Target, a bacterial DUF1840 domain-containing protein: MITFKSKVSGDINYHTKVGLALLTMMGRDHKVPSAMYANDIPAALSRLQLELAKAAEAAAEDATAAAEQQEKASQAESQRSNNEEEKTDPISLTVRAEPLLKLLQQAQQANVGLMWE

Starting binder, a nanobody (VHH): EVQLVESGGGLVQPGGSLRLSCAASGFKSILLIVIGWVRRAPGKGEELVARLDPLYDRTSYADSVKGRFTISADISKNTAYLQMNSLRVEDTAVYYCARLRKNGNFSVLNVQYWGQGTLVTVSS

The site spanned the target's helical residues K17 to M25, E51, D62 and A65, and the loop around P90. The binder's CDR1 lay along the K17 helix, CDR2 reached from K17 to the loop, and CDR3 met the D62 helix. Numbering is sequential along each chain and follows no antibody scheme.

All structures and outcomes here are computed predictions, plausible but untested by experiment. Each candidate was made from the baseline, the best design up to that point, and compared with it.

## Candidate 1: P54->D

P54 in CDR2 made a backbone hydrogen bond to target K17. The predicted interface after P54->D was plausibly more stable, and this became the baseline. D54 kept the hydrogen bond and added a salt bridge to K17, probably the source of the gain. Binder framework residue I75 also came to rest against K17, and binder N103 against target D62.

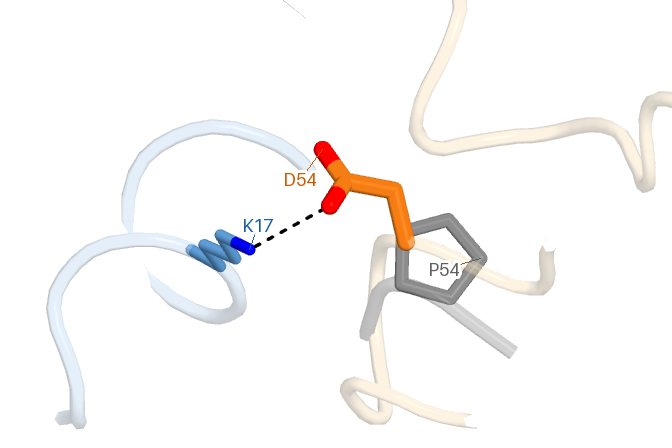
P54->D beside target K17, with the old side chain gray, the new one orange and target residues blue. In every panel, a dashed line is a polar contact in that particular model; some don't hold up in repeat predictions, and the text doesn't count them.

## Candidate 2: R101->I

R101 in CDR3 lay against target D62 and A65 and formed a salt bridge with D62. Put simply, R101->I was predicted to make the binder stick less tightly, and it was dropped. Isoleucine touched only D62, suggesting that arginine's charge and reach both mattered on this acidic helix.

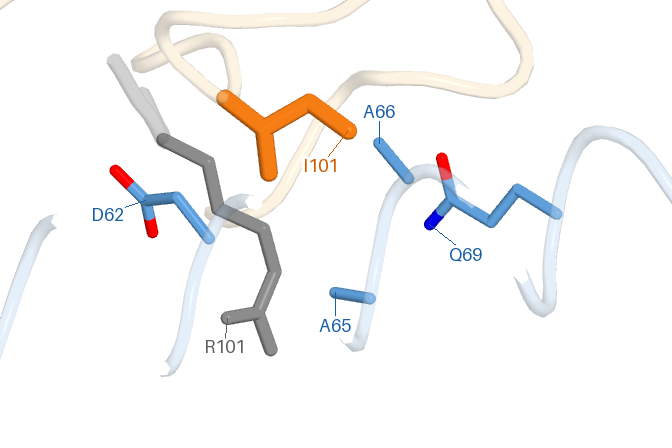
R101->I with target D62, A65, A66 and Q69.

## Candidate 3: L32->K

L32 in CDR1 rested on target M25. With L32->K applied, predicted binding went down sharply, and leucine stayed. The variant could not be placed reliably on the target. A charged side chain was probably a poor match for this nonpolar patch.

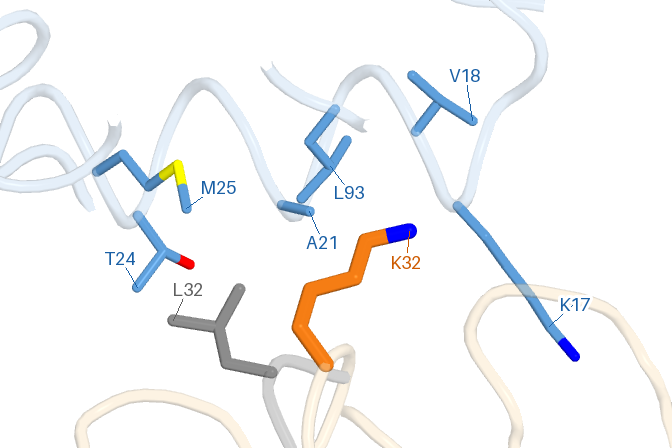
L32->K laid onto the baseline pose, near target A21, T24 and M25.

## Candidate 4: S29->T, L32->F, D57->N

In CDR1, S29 touched target T24 and L32 touched M25, while D57 in CDR2 formed a salt bridge with target K17. The combination was likely a large setback and was not kept. No dependable pose emerged. A bulky ring at 32 or the lost charge at 57 could have been responsible, but the effects could not be separated.

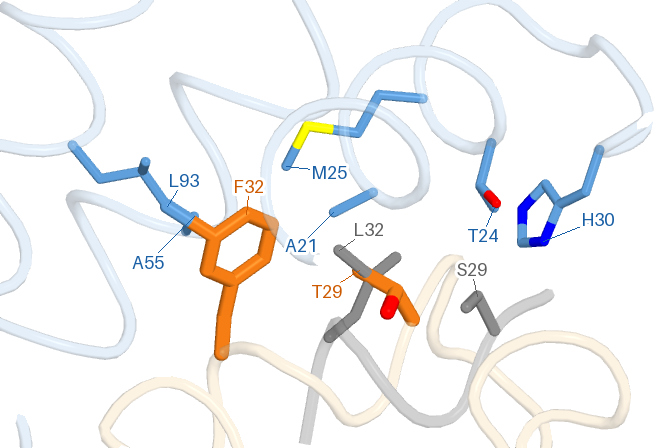
L32->F and S29->T with target A21, T24 and M25.

## Candidate 5: Y56->F, R58->E, K102->Y

Y56 and R58 in CDR2 both leaned on target P90. Y56 also hydrogen-bonded to the backbone of target I91, and R58 paired with target D89. K102 in CDR3 made a backbone hydrogen bond to target D62.

Computed binding strength for this variant seemed far lower than for the baseline, which stood. Its position on the target was uncertain. Glutamate at 58 may have repelled D89, and phenylalanine lacked the hydroxyl of Y56, though no mutation was tested alone.

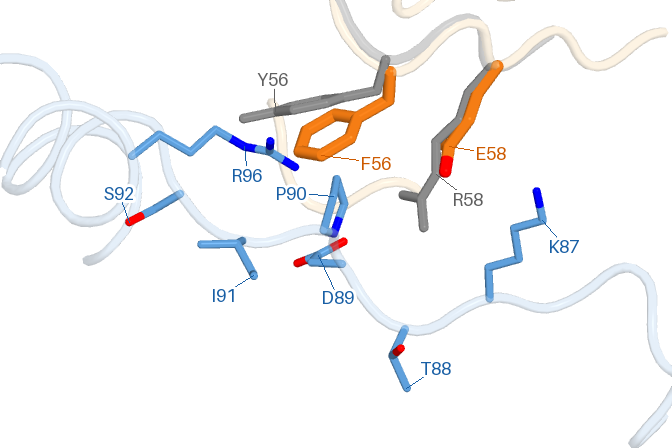
Y56->F and R58->E laid onto the baseline pose, beside target D89, P90 and I91.

## Candidate 6: L31->V, L32->W, Q112->I

L31 in CDR1 nestled against target K17, L20 and A21, and L32 against M25. Q112 in CDR3 grazed target D62. The modelled interface after these mutations was plausibly much less stable, so they were discarded. There was no trustworthy pose to inspect. Shortening one leucine and enlarging its neighbor may have spoiled the fit to the helix, and losing Q112 may have contributed.

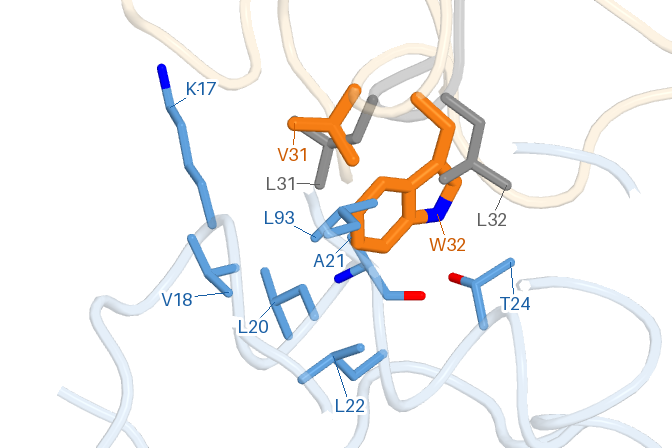
L32->W and L31->V laid onto the baseline pose, near target K17, L20, A21 and T24.

## Candidate 7: D57->S, N105->P, N110->L

Binder D57 formed a salt bridge with target K17. In CDR3, N105 brushed target Q69 and N110 hydrogen-bonded to it. In short, the mutations were expected to loosen the binder's hold, and none was retained.

S57 made only a hydrogen bond to K17, neither P105 nor L110 held a lasting contact, and binder R101 left target A65. The cost probably came from weaker polar pairing at K17, Q69 or both.

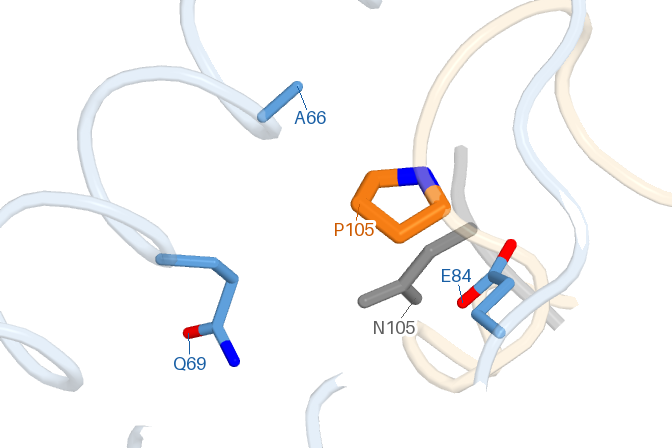
N105->P with target A66, Q69 and E84.

## Candidate 8: N103->G

N103 in CDR3 hydrogen-bonded to the backbone of target A59 and lay against D62. When N103->G was applied, computed binding went down, leaving the baseline unchanged. Glycine only skimmed target D62 and A66. Binder R101 lost its salt bridge to D62, and binder S29 its contact with target T24. Removing the side chain may have left the loop less well supported.

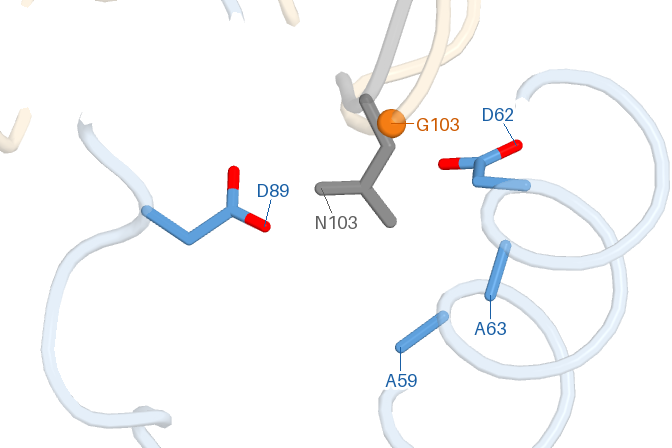
N103->G with target A59, D62, A63 and D89.

## Candidate 9: L31->V, L32->G, Y56->V

Binder L31 and L32 covered target K17, L20, A21 and M25, while Y56 engaged target P90 and the I91 backbone. This set was likely a major setback and was rejected. The binder found no convincing placement. All three side chains became smaller, which plausibly removed too much packing surface.

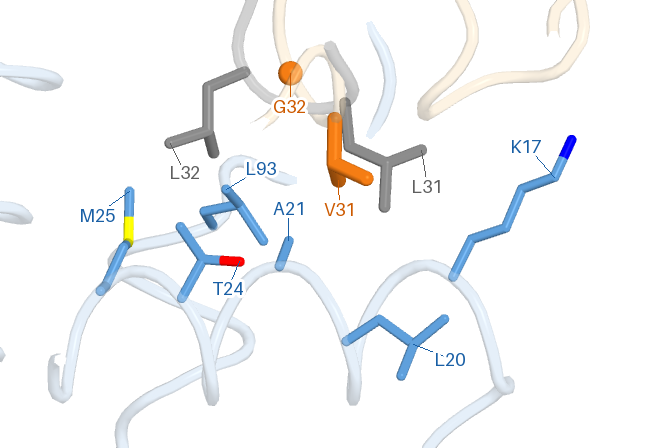
L31->V and L32->G laid onto the baseline pose, near target K17, L20, A21 and M25.

## Candidate 10: N103->S

Binder N103 still contacted target D62 and the A59 backbone. Predicted binding strength for the N103->S variant seemed about level with the baseline, so asparagine stayed. Serine hydrogen-bonded to target D89 instead, and binder L109 gained contact with target Q69. The new contacts apparently offset the lost ones.

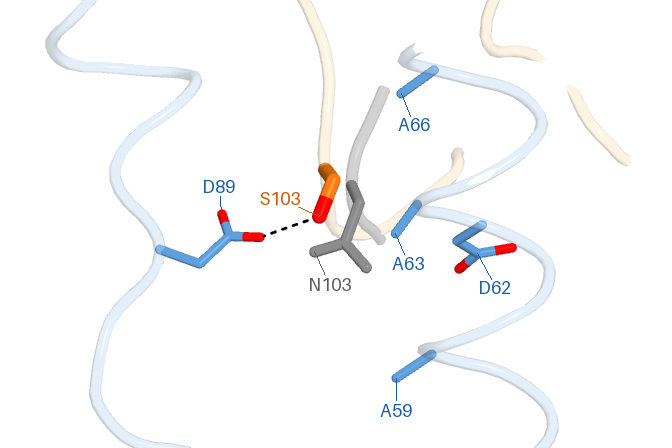
N103->S with target A59, D62, A66 and D89.

## Candidate 11: N103->I, G104->P, F106->L

Of these CDR3 residues, only N103 touched the target consistently, at A59 and D62. The predicted interface after the three mutations was plausibly far more stable, and all were carried into the new baseline.

The pose shifted. I103 spread across target D62, A65 and A66, P104 met target T88, and L106 had no regular partner. Binder L32 gained contact with target T24, and binder N105 a hydrogen bond to target Q69. Isoleucine may have suited the alanine-rich helix face while proline stiffened the loop, but the credit belonged to the set.

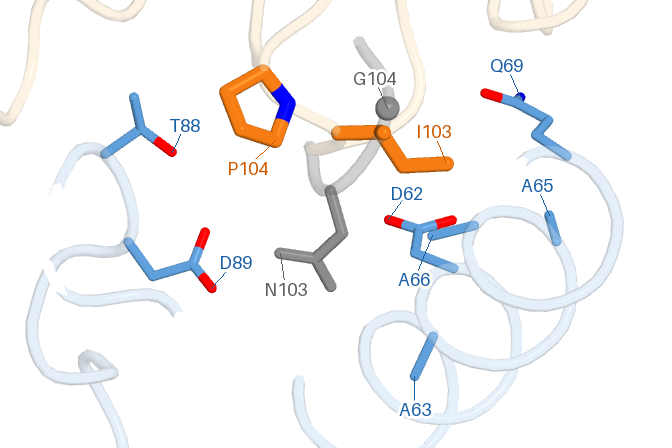
N103->I and G104->P with target D62, A65, A66 and T88.

## Candidate 12: F27->Q, S29->T, R58->Y

In CDR1, F27 had no persistent contact and S29 touched target T24. Binder R58 now hydrogen-bonded to the backbone of target T88 and leaned on P90. Put simply, the mutations made the modelled binder stick less tightly, and they were set aside.

T29 still reached T24 and Q27 remained unengaged, but Y58 let go of the target loop. Binder L32 also lost target A21, and Y56 lost target R96. The weaker hold on the loop was one plausible cause.

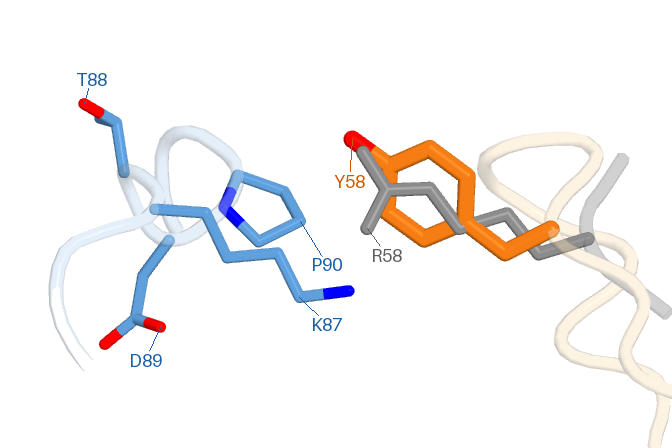
R58->Y with target K87, T88, D89 and P90.

## Candidate 13: Q112->A

Binder Q112 made only glancing contact with target D62. With Q112->A applied, predicted binding fell steeply, so glutamine was kept. Alanine made no stable contact and the pose moved, separating binder I103 from target D62 and A65, and binder Y56 from target R96. The faint original contact did not explain so large a loss; Q112 may have helped shape CDR3.

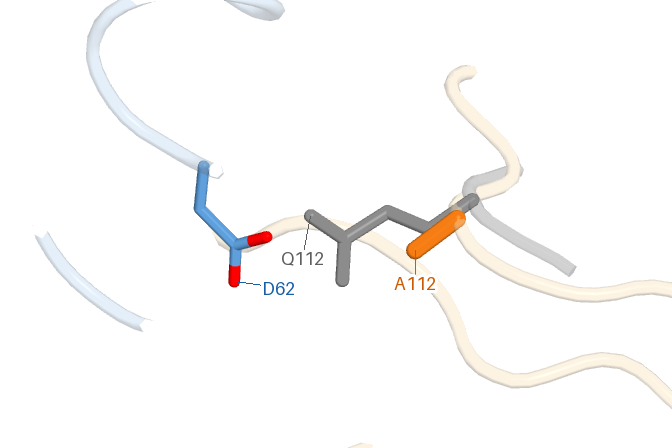
Q112->A near target D62, with the old binder laid onto the new pose.

## Candidate 14: D57->W, R101->N, K102->Y

Binder D57 and R101 formed salt bridges with target K17 and D62 respectively, and K102 made a backbone hydrogen bond to D62. Together the mutations were likely a severe setback, and the baseline held. No reliable arrangement of the complex was found, perhaps because charge pairs were removed on both sides of the site at once.

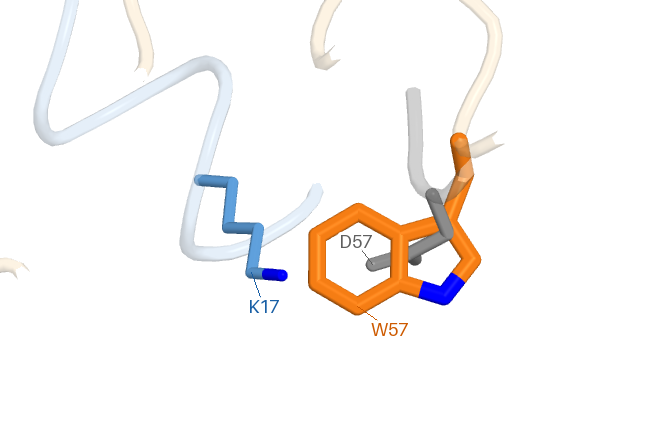
D57->W laid onto the baseline pose, beside target K17.

## Candidate 15: K28->I, D54->Q, R101->H

K28 in CDR1 lightly touched target T24 and E51. Binder D54 and R101 made salt bridges with target K17 and D62 respectively. Modelled binding strength for this variant seemed far below the baseline's, and it was dropped.

I28 had no lasting contact, Q54 kept only the backbone hydrogen bond to K17, and H101 hydrogen-bonded to D62 and touched target A65. Binder D57 gained packing against K17, but binder Y56, I75 and I103 lost theirs against target R96, K17 and D62 respectively. Hydrogen bonds probably could not stand in for the salt bridges.

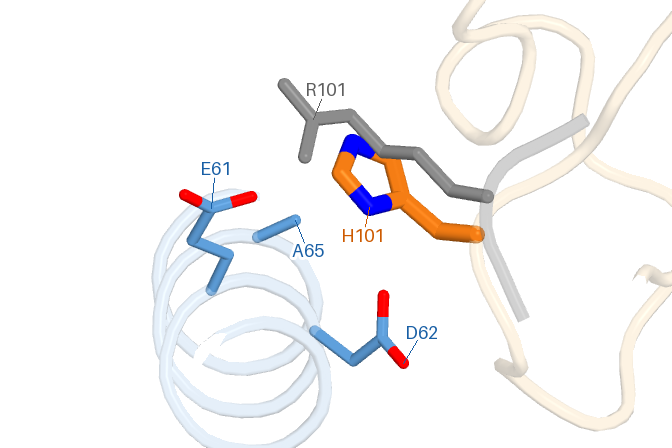
R101->H with target E61, D62 and A65.

## Candidate 16: R58->T, N105->Y, L109->H

Binder R58 held target T88 and P90. In CDR3, N105 hydrogen-bonded to target Q69, which L109 just reached. The computed interface after these mutations was plausibly less stable, and they were not adopted.

Y105 lay against Q69 and hydrogen-bonded to target Q70, and binder L55 gained target L93, but T58 and H109 made no sustained contact. Losing the arginine's grip on the loop may have outweighed the gains.

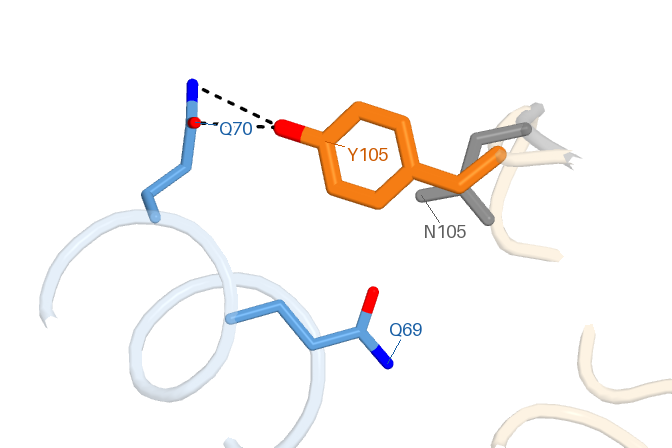
N105->Y with target Q69 and Q70.

## The best design and what the target favored

The best design was candidate 11, which carried P54->D, N103->I, G104->P and F106->L. It was predicted to be far better than the start, and its interface was modelled with confidence.

Final sequence: EVQLVESGGGLVQPGGSLRLSCAASGFKSILLIVIGWVRRAPGKGEELVARLDDLYDRTSYADSVKGRFTISADISKNTAYLQMNSLRVEDTAVYYCARLRKIPNLSVLNVQYWGQGTLVTVSS

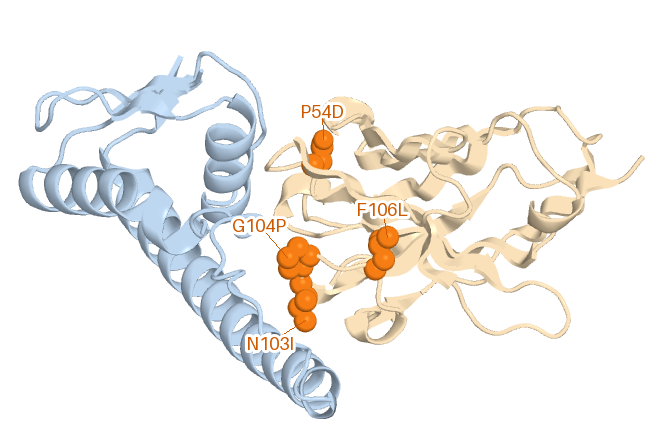
The final complex, with the target pale blue, the binder pale orange and side chains that differ from the start as orange spheres.

The predictions favored complementary charges on both sides of the site: aspartates at binder positions 54 and 57 for target K17, and arginine at 101 for target D62. Single mutations supported this at 54 and 101, whereas 57 changed only in combinations.

They also favored leucines at binder 31 and 32 against the target helix from K17 to M25, and binder Y56 and R58 for packing and hydrogen bonds along the target's T88 to I91 loop. In CDR3, the preferred set placed a nonpolar isoleucine at 103 against target A65 and A66, followed by proline, with N105 and N110 offering hydrogen bonds to target Q69.

The predictions argued against lysine at binder 32, glycine at 103 and alanine at 112, despite the glutamine's marginal contact there. Combinations that put an aromatic residue or glycine at 32, replaced R58, or removed salt bridges to target K17 or D62 all fared worse as well.